# Side-chain changes in a minibinder against an Orbaceae NlpC/P60 protein

The starting design was an 80-residue minibinder that laid a helix, a strand and its C-terminal loop against an NlpC/P60 domain-containing protein from Orbaceae.

Target sequence: MHKMTVNEFIKKSIGARWVDRASTFEQMDCWGLVILYYRHVLGIELTPITGYEDKQTTLQVEALPEARRHWLPCGKINNAVFLAYLGDTPTHVGIVIDNHALHAKGNGEQGGQVQYNKIDAIEKMYTKVEYYKYADLL

Starting design: MTVDDMPPEDAYALKRYMADQVFEGDRNGEDAVDAFARVEKEAERYLKERGVEVFLRVFWAEDGRYVVYLYGKPGADWLQ

The two are predicted to dock like this:
Amino acid sequence: MHKMTVNEFIKKSIGARWVDRASTFEQMDCWGLVILYYRHVLGIELTPITGYEDKQTTLQVEALPEARRHWLPCGKINNAVFLAYLGDTPTHVGIVIDNHALHAKGNGEQGGQVQYNKIDAIEKMYTKVEYYKYADLL
Amino acid sequence: MTVDDMPPEDAYALKRYMADQVFEGDRNGEDAVDAFARVEKEAERYLKERGVEVFLRVFWAEDGRYVVYLYGKPGADWLQ
Repeated sequence: MHKMTVNEFIKKSIGARWVDRASTFEQMDCWGLVILYYRHVLGIELTPITGYEDKQTTLQVEALPEARRHWLPCGKINNAVFLAYLGDTPTHVGIVIDNHALHAKGNGEQGGQVQYNKIDAIEKMYTKVEYYKYADLL
Repeated sequence: MTVDDMPPEDAYALKRYMADQVFEGDRNGEDAVDAFARVEKEAERYLKERGVEVFLRVFWAEDGRYVVYLYGKPGADWLQ
């Protein structure tokens, strides 16, 4: 399996259309981007959230805290997943790269795209942001 | 003053310049992370000199070109 560099991944994914429950380079949602990044950059096939495999992205993201036995809290380090909350509801995820978010931001009404922006903006837009690294990266 | 208060032609010129500089870096073999960081630093200097605040700078791509959006404050279009 050919692994991609971070640069190759960004170039291939940036601007991809946001599509609910998609996980391809042409179309992806926020969790789909994380799956693709881990698979193609880190060589890790993430385990599906049991019982949520076919659920809408919002429901899968809401379930992430319950599934986090494979995820360890960490700082804003490269390759970490950020988990962003509105109130008590986990709402959005993406990848931390060089103090930026690489993420597929969108919704079912307006769509969206894969984009890249400073992580500080994510922290200001959401009620809370947590950072996690996958356990196998230790 | 925020970037939302800039004359539209000045805001457009800045966004175009930033996107063109990222594209030029890419064409010359610069890693995307390095290009974004370099262009962000230059834009920060430009905006600081003019007393313009920016809340969010967003990079993506469309039709084979880089695109840059600048927001002076949280906007409904960026939030879900």

In the binder's first strand, F59 formed a backbone-to-backbone hydrogen bond with target Y116. The second helix ran from target N7 and I10 toward H100 and K118, and the tail reached target K105 and M125. Binder D26 and E44 formed salt bridges with target K11 and K118, respectively.

All structures and outcomes here are computed predictions, untested by experiment. Each trial was compared with its parent sequence, the best design up to that point.

## 1. D26W

Placing D26W in the first helix was predicted to destabilize the complex. Tryptophan lay against target I10, K11 and I14, but gave up the salt bridge to K11. The binder also shifted, and its F55 and L56 lost contacts. The added nonpolar surface apparently did not repay these losses.

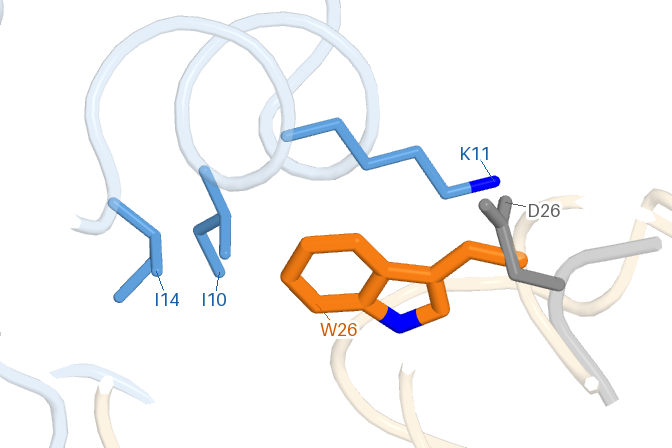
D26W near target I10, K11 and I14, with the old side chain in gray, the new one in orange and target residues in blue. These views use one predicted model apiece and draw its polar contacts as dashes; the text follows the consensus of the predictions, so the two can differ.

## 2. W78D

The tail change W78D was predicted to destabilize the complex greatly. Tryptophan had rested against target M125 while its backbone hydrogen-bonded to target K105. With aspartate, the binder could not be placed reliably, perhaps because a small, charged group cannot replace a broad ring against methionine.

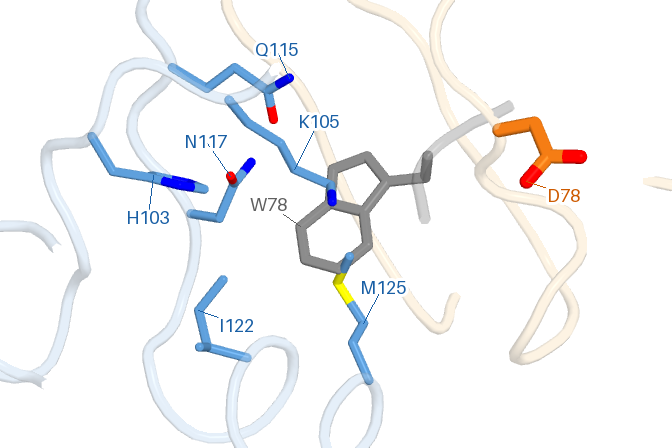
W78D among target H103, K105, Q115, I122 and M125.

## 3. W78I

Isoleucine at the same position, W78I, was also predicted to be strongly destabilizing, and left the binding mode uncertain. Hydrophobic character alone therefore seemed insufficient beside target M125, where the size and flat shape of tryptophan probably mattered.

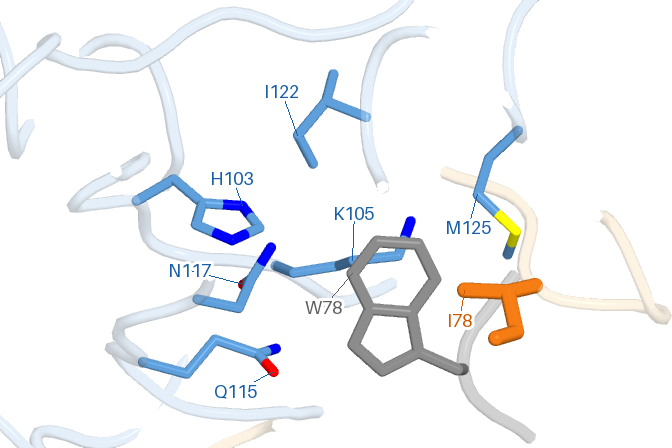
W78I overlaid on the parent's pose, near target K105, I122 and M125.

## 4. A32V

In the second helix, A32V was predicted to stabilize the complex greatly. Alanine had touched target I10 and made a backbone hydrogen bond to target N7. Valine kept both interactions and added packing against target N7 and K11, while binder D26 also settled against K11. The extra methyl groups likely filled spare room along the target helix. A32V was carried forward.

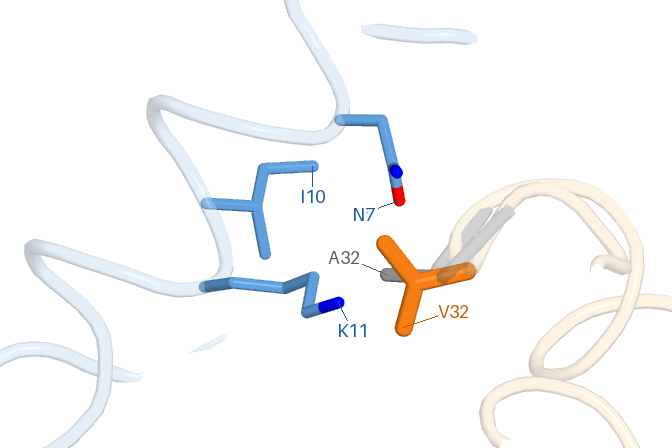
A32V beside target N7, I10 and K11.

## 5. D26W and F59M

Combining D26W with the strand change F59M brought a large predicted destabilization. In the parent sequence, D26 had paired with target K11 and the F59 ring had leaned on target Y116; the variant had no dependable placement. Losing both charge pairing and aromatic packing may explain this, but F59M was never tried alone.

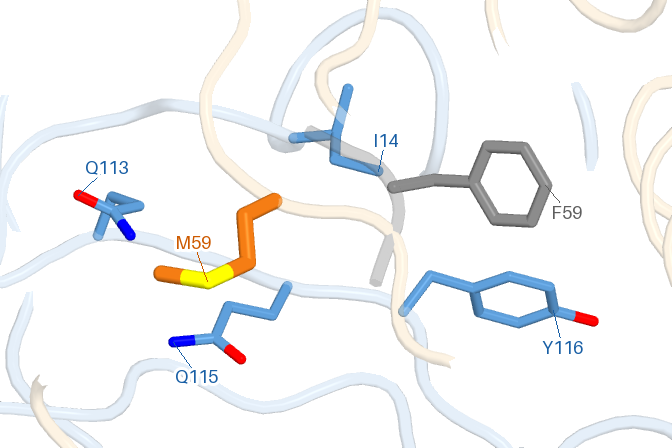
F59M with target I14, Q113, Q115 and Y116.

## 6. A37E and L79A

Together, A37E in the second helix and L79A in the tail were predicted to destabilize the complex severely. A37 had grazed target D98, whereas glutamate found no lasting partner. A79 still reached target M125, but binder W78 lost its hydrogen bond to target K105 and its contact with target I122. A loosened tail was a plausible cause, though neither change could be singled out.

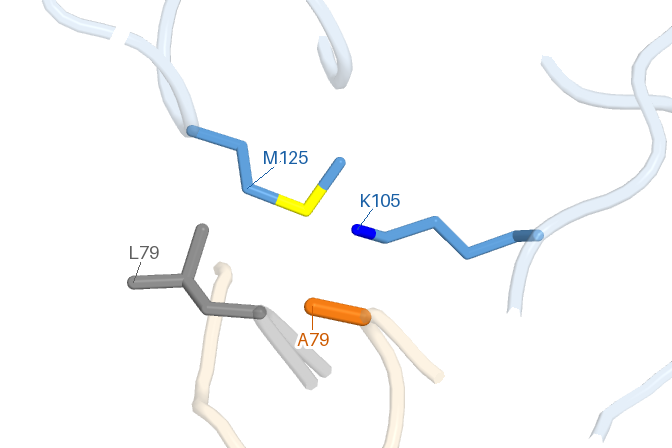
L79A near target K105 and M125.

## 7. Y66Q

Y66Q, in the second strand, was predicted to destabilize the complex sharply. Tyrosine had only brushed target K11 and I14, yet with glutamine the binder's position became uncertain. Such light contacts did not explain the result; the ring may have supported the binder's own fold.

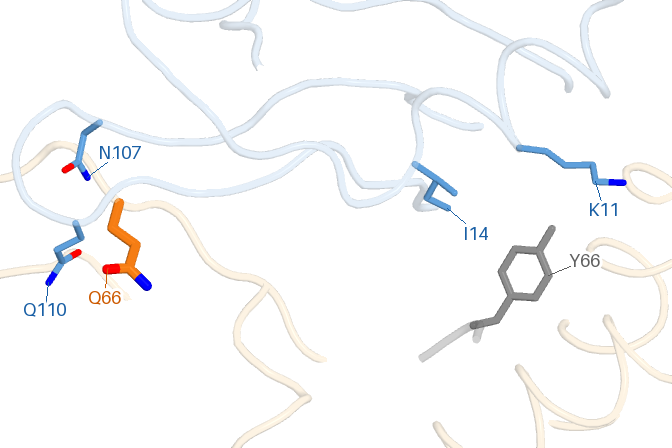
Y66Q overlaid on the parent's pose, with target K11, I14, N107 and Q110.

## 8. A61H

The first-strand change A61H was predicted to destabilize the complex. Alanine had sat against target I14, while histidine only skimmed I14 and G15. Binder L56 lost contact with target A121, and binder W60 with target Q115, suggesting that the larger side chain disturbed the seating of the strand.

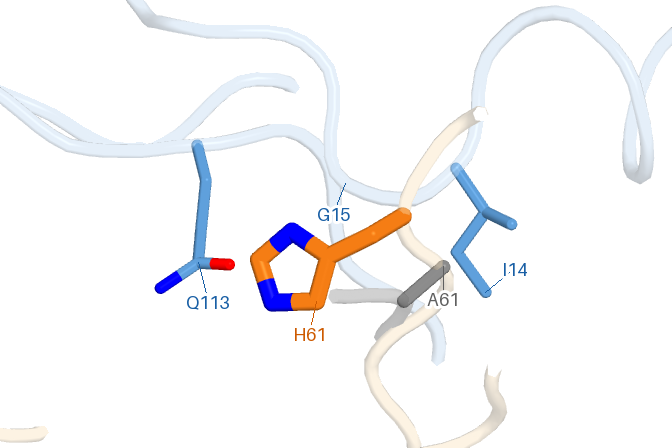
A61H beside target I14, G15 and Q113.

## 9. E40L

A large destabilization was predicted for E40L in the second helix. Glutamate had hydrogen-bonded to target H100 and lain against target K118. Leucine can neither form that bond nor complement lysine's charge, which may be why no reliable arrangement emerged.

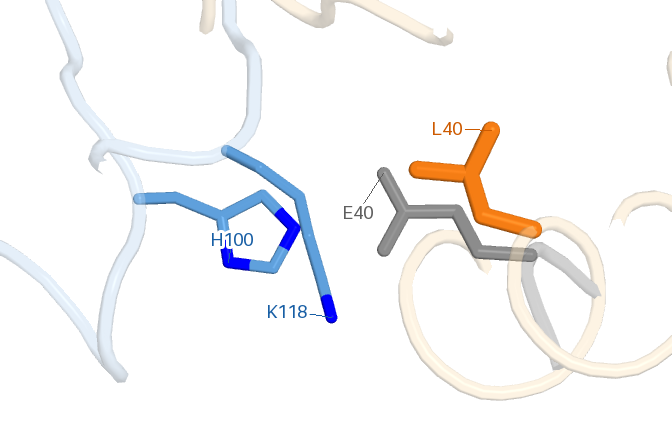
E40L overlaid on the parent's pose, next to target H100 and K118.

## 10. Y66S

Y66S was predicted to destabilize the complex heavily. As with glutamine, the binder could not be positioned with confidence. Serine retains a hydroxyl but no ring, so the two trials pointed to a need for tyrosine's bulk, despite its marginal contact with target K11 and I14.

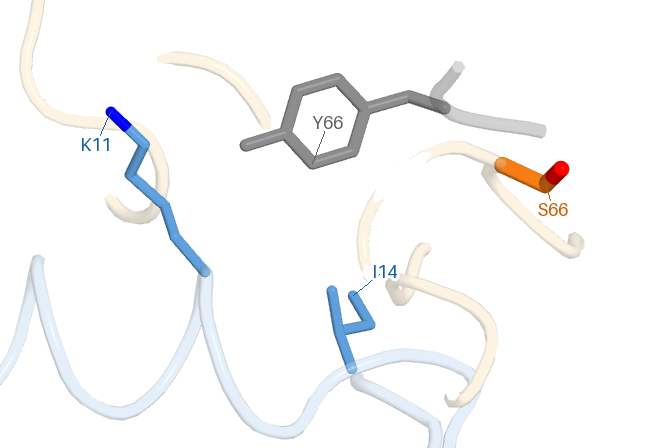
Y66S overlaid on the parent's pose, near target K11 and I14.

## 11. L56V and Q80T

Pairing L56V in the first strand with Q80T at the C-terminus was predicted to be strongly destabilizing. L56 had contacted target N117 and A121, and the Q80 backbone had hydrogen-bonded to target N107. Both replacements are shorter and branch near the backbone, but without a trustworthy structure their separate effects remained unknown.

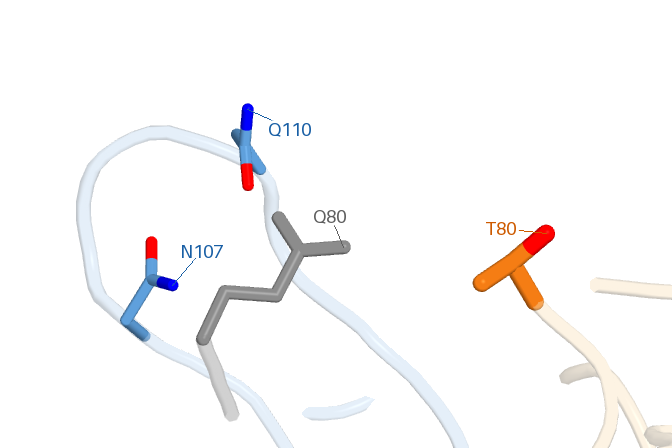
Q80T overlaid on the parent's pose, with target N107 and Q110.

## 12. A37L and G75S

A37L with the loop change G75S was predicted to destabilize the complex greatly. Leucine reached target H100, while serine lost glycine's faint contact with target M125. Binder D31 and V33 gained interactions around target N7, but binder V32 lost its hydrogen bond there and its packing against target I10. Leucine may have displaced the second helix, although G75S could also have contributed.

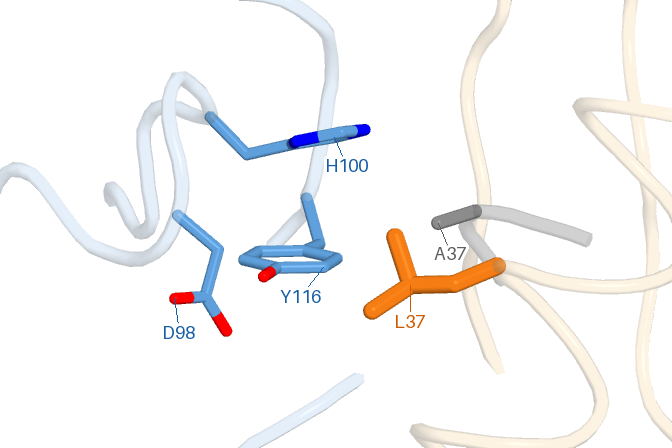
A37L among target D98, H100 and Y116.

## 13. R16E

Reversing a charge in the first helix, R16E, gave a large predicted destabilization. Neither residue touched the target consistently, and binder W78 even gained a hydrogen bond to target Q115, so the contacts offered no explanation. An effect on the binder's fold or overall charge was possible.

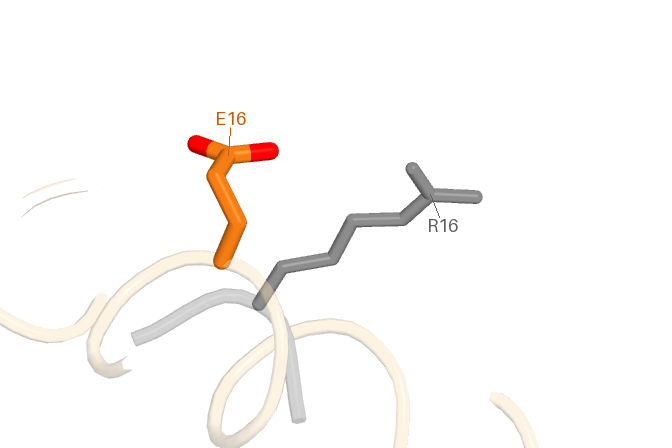
R16E, with no target residue close enough to be drawn.

## 14. R57I and G75P

R57I in the first strand and G75P in the loop were together predicted to stabilize the complex. Arginine had held a positive charge close to target K118; isoleucine removed it and lightly touched target Y116, N117 and K118. Proline, like glycine, just reached target M125. Binder W78 gained packing and a hydrogen bond with target Y126, and binder V33 met target I97, though binder L56 lost target A121.

Relief of charge repulsion and a stiffer loop were both plausible causes, and the trial did not separate them. Both changes joined A32V in the parent sequence.

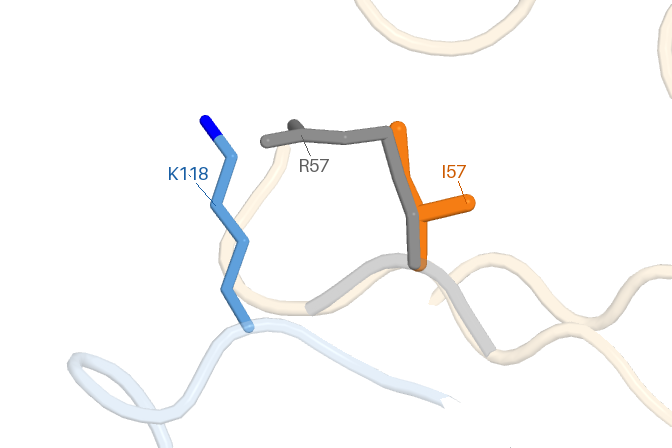
R57I beside target K118.

## 15. D31L

D31L, just before the second helix, left the predicted stability essentially unchanged. Both residues rested against target N7, while nearby contacts of binder V32 and V33 rearranged. The position seemed not to depend on its charge, and the parent sequence kept aspartate.

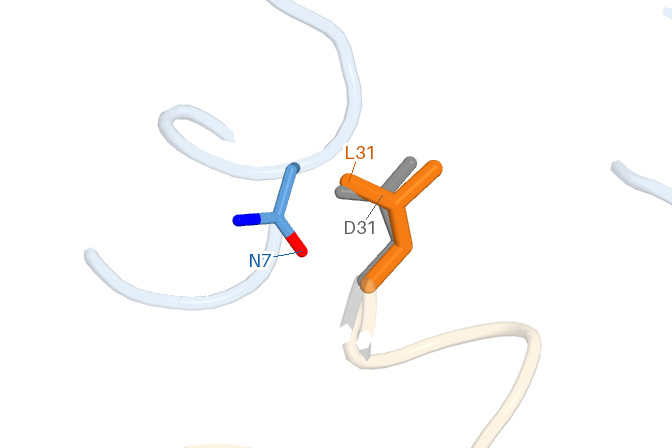
D31L next to target N7.

## 16. W60L

In the first strand, W60L was predicted neither to stabilize nor to destabilize the complex appreciably. Tryptophan had covered target Q113 and Q115, and leucine retained only Q115. The large ring apparently added little on this polar surface. The change was not kept.

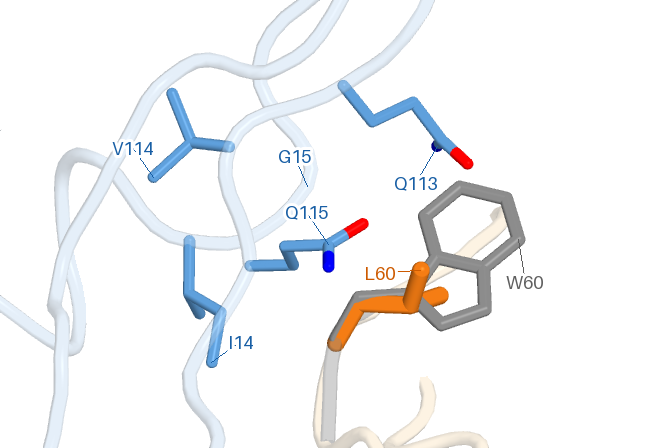
W60L near target Q113, V114 and Q115.

## 17. W60T

Threonine at that position, W60T, was predicted to stabilize the complex. It kept contact with target Q113 and Q115 and added a hydrogen bond to the backbone of target V114, although binder F36 lost target I14. The new bond, which a leucine side chain cannot make, and threonine's preference for strands probably explained the gain. W60T was retained.

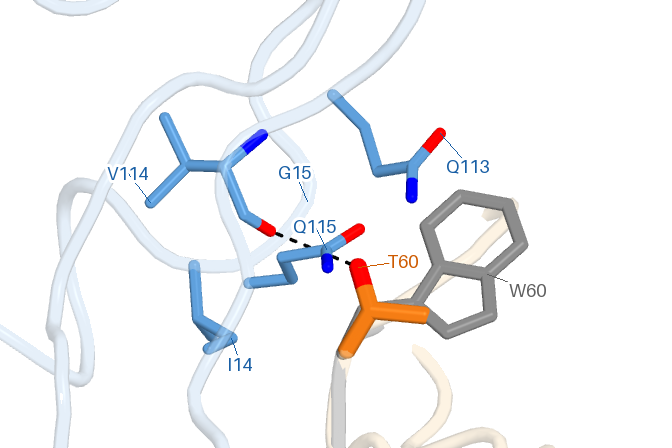
W60T near target Q113, V114 and Q115.

## The resulting design

The best design overall carried A32V, R57I, W60T and G75P. Its interface was modelled with confidence, and its complex was predicted to be far more stable than that of the starting design.

Final sequence: MTVDDMPPEDAYALKRYMADQVFEGDRNGEDVVDAFARVEKEAERYLKERGVEVFLIVFTAEDGRYVVYLYGKPPADWLQ

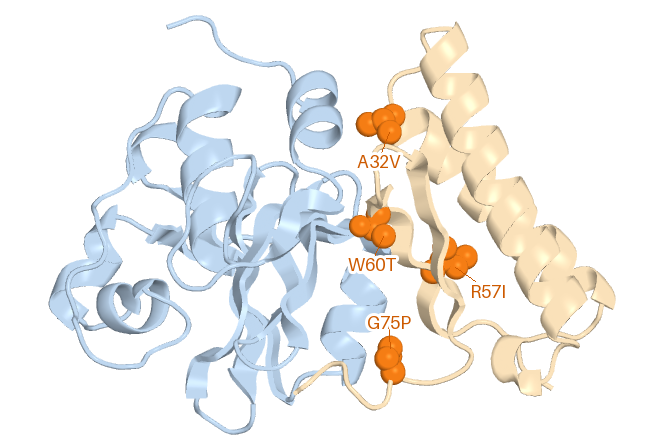
The whole final complex, with the target in pale blue, the binder in pale orange and side chains that differ from the start as orange spheres.

## What this target wants from a binder

Along the binder's helices, the predictions favored a compact, branched nonpolar residue at 32 against target N7, I10 and K11. They also favored acidic residues at 26, facing target K11, and at 40, facing target H100 and K118. The salt bridge from binder E44 persisted but was never tested.

Along the strand, the preferred design kept binder F59 paired with target Y116, a small residue at 61 against target I14, and threonine at 60 bonding to the target backbone. In the tail, the predictions favored tryptophan at 78, which finally lay among target H103, K105, Q115, I122, M125 and Y126. An uncharged residue at 57 and proline at 75 were supported only as a pair.

The predictions argued against replacing binder W78 or Y66 with smaller residues, trading the acids at 26 or 40 for hydrophobic ones, adding bulk at 61, or reversing the charge at 16. Larger residues at 37 also fared poorly, though only alongside other changes. Binder R16 and Y66 showed that little contact with the target did not make a position safe to change.